Designing a minibinder against UPF0102 protein J6V19_01925 from Rikenellaceae

Target sequence: MFDVTSIDVGSRGEDIAMEWLREQGYYIVERNWRIGHYEIDIIAQHFDTLHFVEVKTRKLGGWQSPYDSIDSRKIAALRRGALAYRNIHHTPFEIQFDLIAIVIDDHGNYTLEYTERII

Starting binder: MSRRYRATSGDRLSAEARRLGRELQPLNKRLFILWMELSRLARLGEGGDEEIARQYAAVSRVTRAISARHRRVEARFERARRR

The site has two parts. The binder's strand pairs with the target strand running from Y110 to E116, near target W20. The binder's first helix lies across target G25, Y27, F47 and the H89 to F93 stretch, while its second helix also reaches F47.

All structures and binding effects here come from computation, not from experiment. Each candidate makes replacements in the incumbent, the best binder so far, and is judged against it.

Problem. What do Y5E and A7V do in the binder's strand?

Solution. Predicted binding is about unchanged, and the incumbent stays. Glutamate keeps the backbone hydrogen bond to target Y114 and the contact with W20, but loses tyrosine's packing against Y114 and E116. Valine adds packing on target L112, which may compensate.

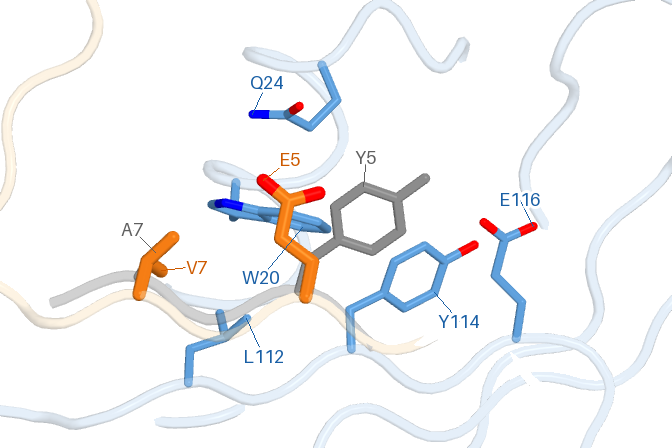
Y5E and A7V near target W20, L112 and Y114, with old side chains gray, new ones orange and target residues blue. Throughout, dashed lines are the polar contacts of just the one model drawn; the text goes by what most predictions agree on, which may be fewer bonds.

Problem. How about R4F in the strand, with L13F in the following loop?

Solution. The modelled interaction gets weaker. F13 reaches target W20, but F4 gives up the salt bridge to target E113 and contact with T115. An uncharged ring probably suits that acidic neighbor poorly, even though binder R6 takes over the bridge.

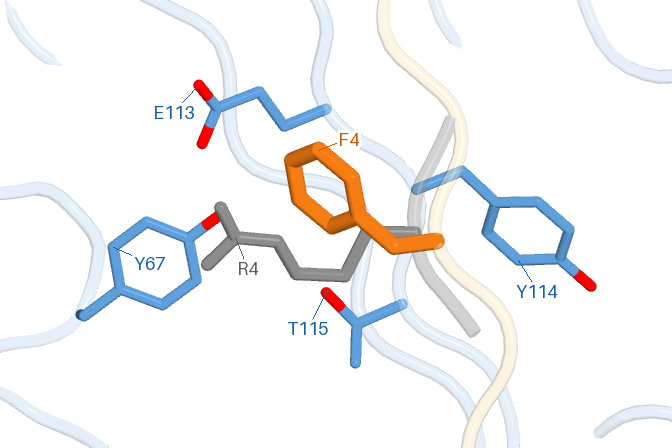
R4F beside target E113 and T115.

Problem. Suppose S2D, near the N-terminus, accompanies N28T in the first helix?

Solution. The calculation strongly disfavors the pair and finds no reliable placement. S2 had hydrogen-bonded to the target backbone at E116 and R117, and N28 at G25 and F47. Shorter, branched threonine may lack the amide's reach, though either replacement could be responsible.

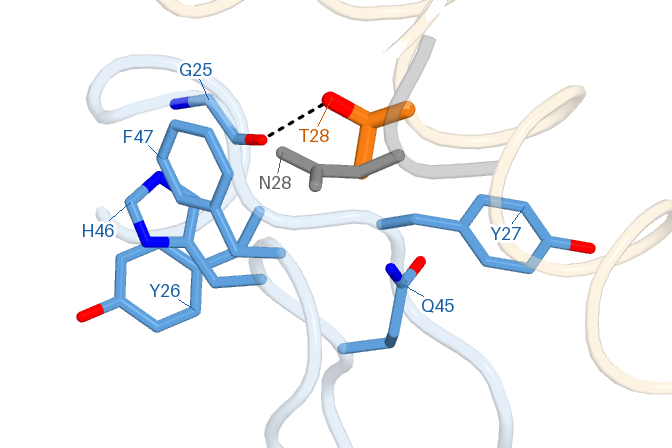
N28T near target G25, H46 and F47.

Problem. What follows from A7K in the strand and L24F in the first helix?

Solution. Together they are predicted to impair binding. Lysine gains packing on target W20, a salt bridge to E23 and a hydrogen bond to Y110, while F24 rests on target G25 as leucine did. Binder Y5 loses contact with target E116, but the contacts hardly explain the decline.

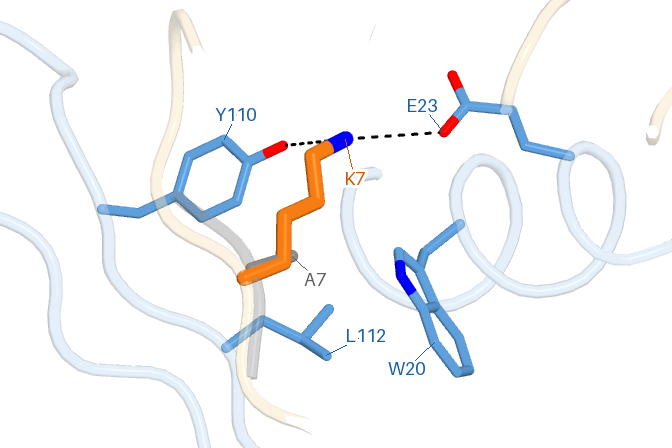
A7K among target W20, E23 and Y110.

Problem. Now consider G21R and Q25F, both in the first helix. What happens?

Solution. This candidate is disfavored by the calculation. Where glycine only grazed the target, arginine forms a salt bridge to its E23. F25 retains contact with target G25 and adds R22 and Y27. These gains leave the result unexplained.

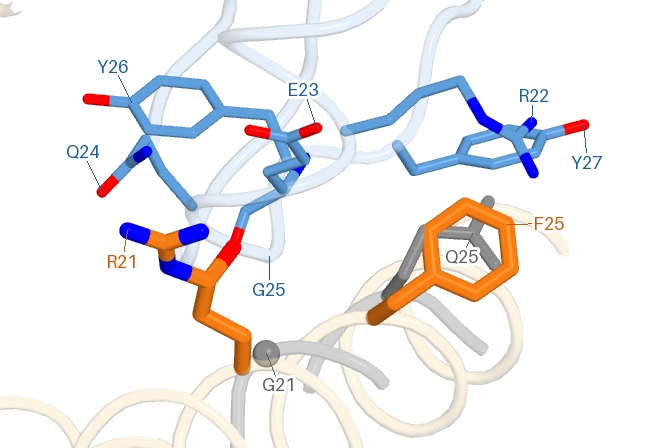
Q25F and G21R along target R22 to Y27.

Problem. What if N28T is paired with M36L, farther along the same helix?

Solution. Predicted binding falls sharply, with no dependable pose. Flexible M36 had fitted against target H89, T91 and F93, which branched leucine may not manage. Still, both candidates containing T28 fare alike, casting suspicion on the loss of asparagine's hydrogen bonds.

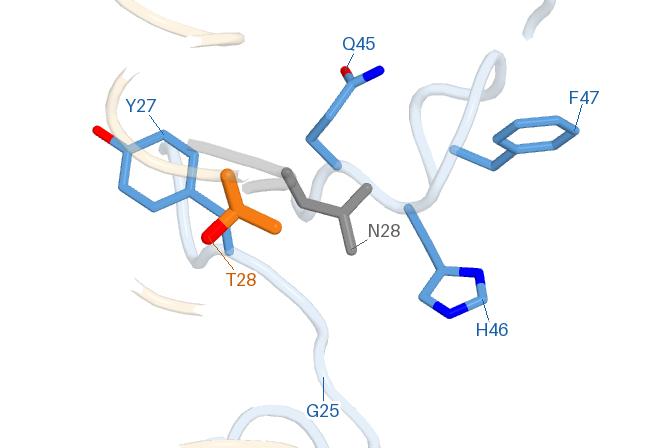
N28T, laid onto the earlier pose, near target G25 and F47.

Problem. How does the binder respond to S9V, just past the strand, and L24H?

Solution. Its modelled interaction weakens. Serine packed against target N109 and Y110 and hydrogen-bonded to the Y110 backbone. Valine, lacking a hydroxyl, holds no stable contact, a plausible cost. H24 still meets target G25.

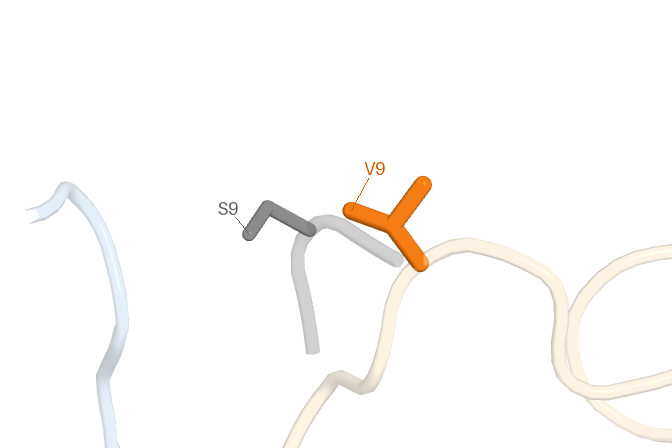
S9V, with the old binder laid onto the new pose and no target residue close enough to draw.

Problem. What comes of W35M in the first helix and H70I in the second?

Solution. The modelled interaction gets stronger, and this becomes the incumbent. Methionine covers target P92 and F93 as tryptophan did, perhaps adapting more easily to their nonpolar surface. Position 70 only brushes target H46, before and after. Binder R6, N28 and T63 gain contacts with target E113, Q45 and F47, respectively. Neither replacement can be credited alone.

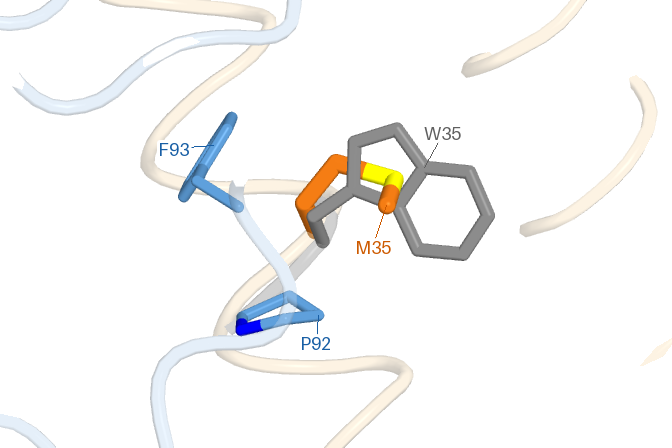
W35M against target P92 and F93.

Problem. What about R6V in the strand with K29P in the first helix?

Solution. The pair is predicted to improve binding and joins W35M and H70I in the incumbent. Valine surrenders the salt bridge to target E113, but generally suits strands. Proline packs on target Y27 as lysine did, although it usually strains helices. Binder A7 now meets target W20, and binder R12 gains a salt bridge to target E23 and a hydrogen bond to Y110. The benefit may therefore be indirect.

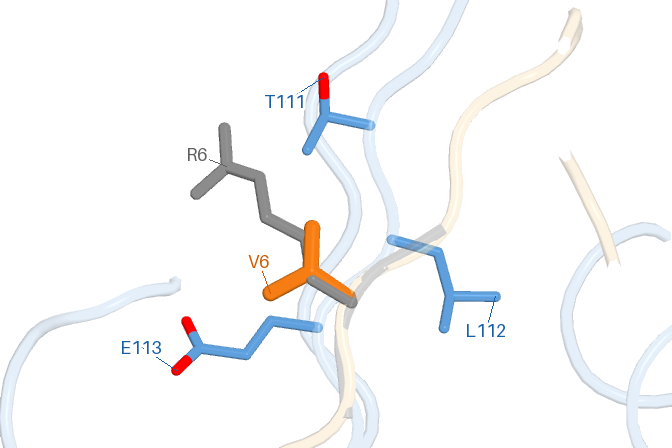
R6V near target T111, L112 and E113.

Problem. Where does Y5E lead when combined with E74N in the second helix?

Solution. To much weaker predicted binding, without a trustworthy pose. E74 had no lasting target contact, whereas Y5 lay against target Y114 and E116. Exchanging that ring for a negative charge near E116 seems the likelier cause.

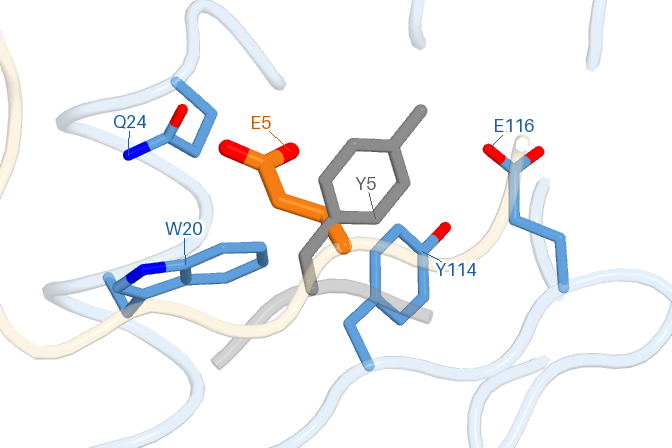
Y5E near target W20, Y114 and E116.

Problem. What do Y5E and A7V do to the present incumbent?

Solution. The calculation heavily disfavors them. Both keep their backbone hydrogen bonds and touch target W20, but tyrosine's packing goes, and valine gains none on target L112. Binder R12 also loses target E23 and Y110. The same pair was neutral earlier, so its effect depends on the surrounding design.

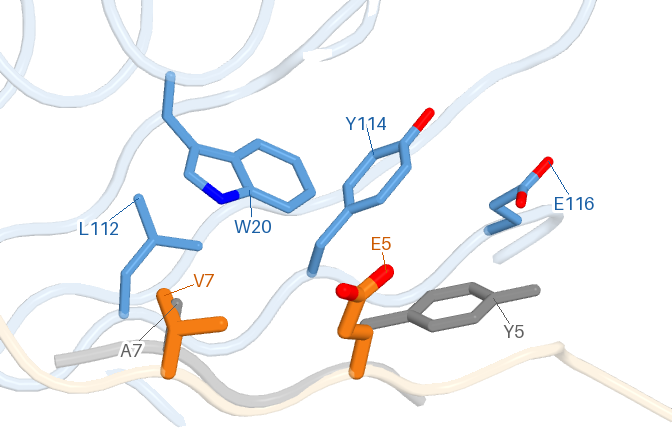
Y5E and A7V beside target W20, L112 and Y114.

Problem. How do R4T in the strand and Q25N in the first helix fare?

Solution. They are predicted to impair binding greatly. Short, uncharged threonine loses the salt bridge to target E113. Asparagine, shorter than glutamine, drops a hydrogen bond to the backbone of target R22. Binder R12 loses its links too, so several losses may contribute.

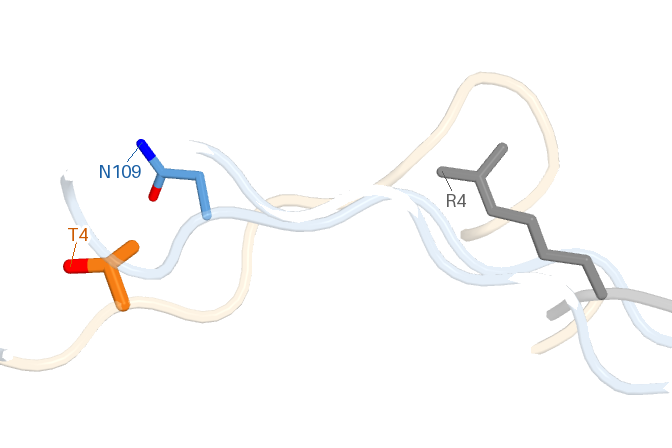
R4T near target N109, with the old binder laid onto the new pose.

Problem. What happens when S2P accompanies Y5E?

Solution. The modelled interaction becomes far weaker, and no convincing pose emerges. In this incumbent S2 only skims target E116 and R117, so suspicion again falls on removing tyrosine, although proline could also distort the start of the strand.

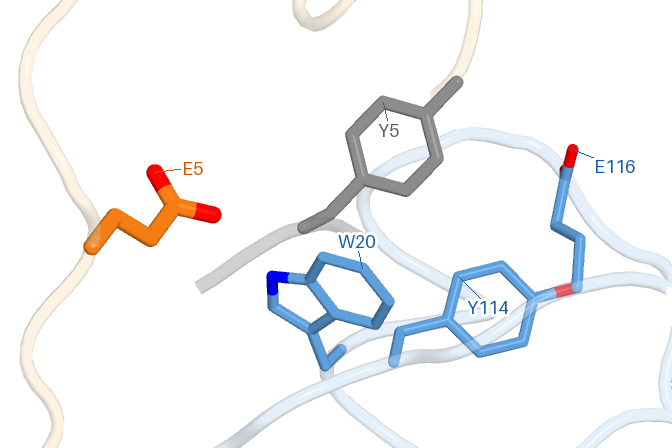
Y5E, laid onto the earlier pose, near target Y114 and E116.

Problem. And Y5E with G21S in the first helix?

Solution. This pair is strongly disfavored by the calculation, with placement again uncertain. G21 had little contact with target E23 to G25. Every Y5E candidate built on this incumbent drops steeply, suggesting that it relies on the ring.

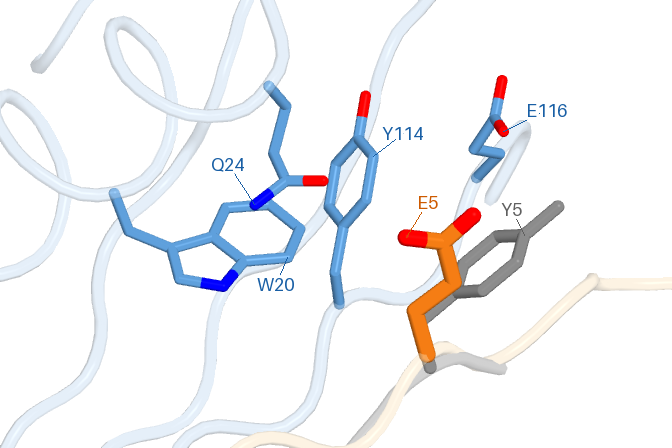
Y5E with target W20, Q24, Y114 and E116.

Problem. What is the effect of R4K and, in the first helix, F32M?

Solution. Predicted binding suffers greatly. Lysine preserves the salt bridge to target E113, and methionine touches the same target Y27, V29, Q45 and F93 as phenylalanine. Binder L24 and M36 lose target H46 and H89, respectively. A rigid ring may fill this partly aromatic patch better, but the contacts do not settle the cause.

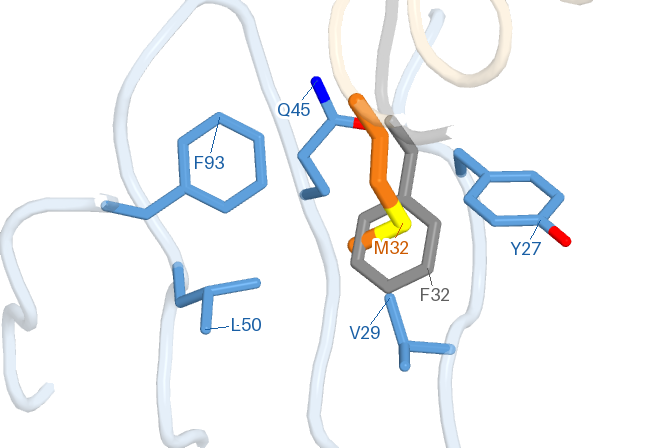
F32M among target Y27, V29, Q45 and F93.

Problem. How does R4H behave alongside G21S?

Solution. The modelled interaction weakens markedly. Histidine, shorter and mostly neutral, touches target T115 but forfeits the salt bridge to E113. Serine gains a hydrogen bond to the backbone of target E23, apparently too little to offset that loss and the release of binder R12.

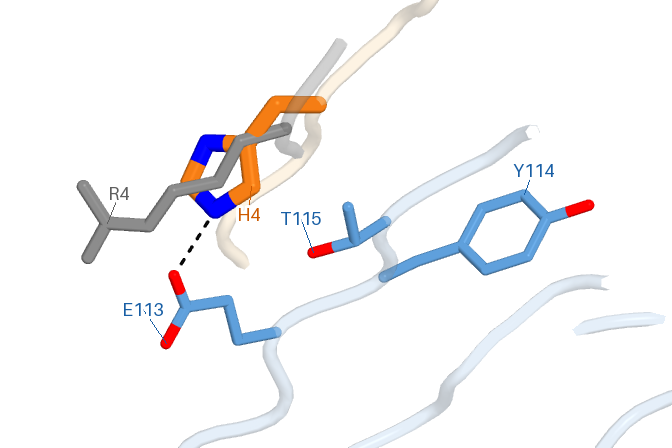
R4H beside target E113 and T115.

Problem. What results from A7L in the strand and L24V in the first helix?

Solution. The calculation disfavors them. L7 keeps alanine's contacts with target W20 and L112, while shorter V24 withdraws from target G25 and H46. Binder R12 again loses target E23 and Y110, perhaps crowded by the larger L7.

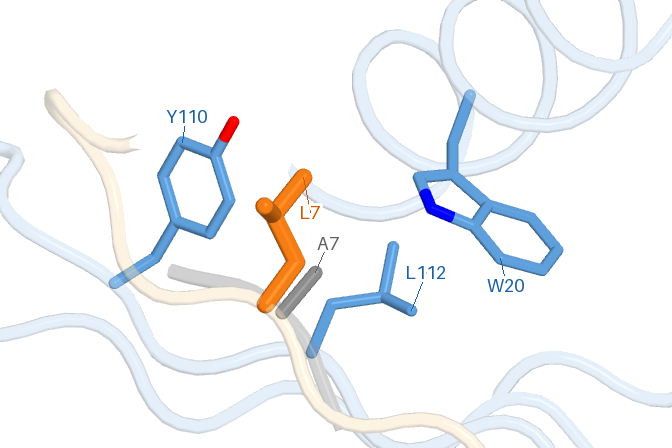
A7L near target W20, Y110 and L112.

Problem. What do V6A in the strand and L24I in the first helix bring?

Solution. They are predicted to impair binding. Position 6 stays marginal to the interface, and isoleucine keeps leucine's contacts with target G25 and H46. Binder R12 and L13 both lose target E23. Alanine's weaker strand preference might loosen this region, but neither replacement is isolated.

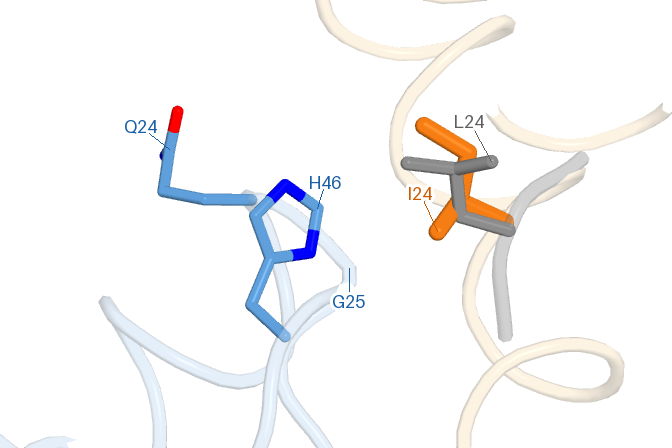
L24I beside target G25 and H46.

The best design overall carries R6V, K29P, W35M and H70I. Its predicted binding is far stronger than the starting binder's, and its interface is modelled with confidence.

Final binder: MSRRYVATSGDRLSAEARRLGRELQPLNPRLFILMMELSRLARLGEGGDEEIARQYAAVSRVTRAISARIRRVEARFERARRR

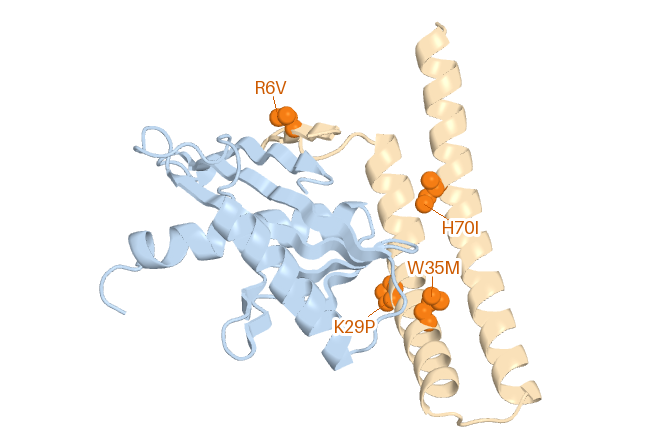
The final complex, with the target pale blue, the binder pale orange and changed side chains as orange spheres.

What does this target want? Because replacements come in pairs, individual preferences remain inferences. The predictions favor a binder strand paired with target Y110 to E116, carrying arginine at 4 for target E113, tyrosine at 5 for Y114 and E116, valine at 6, small alanine at 7 and serine's hydroxyl at 9. Binder R12 should stay within reach of target E23 and Y110.

In the first helix, they favor leucine at 24, hydrogen-bonding amides at 25 and 28, and phenylalanine at 32 against target Y27 and F93. Proline at 29 is accommodated, and flexible, nonpolar methionines at 35 and 36 cover target H89 to F93. Binder T63, I66 and S67 enclose target F47 from the second helix.

The predictions argue against glutamate at 5 in this design, threonine at 28, and giving up arginine at 4 or leucine at 24. They also give no reason to add bulk merely to make more contacts.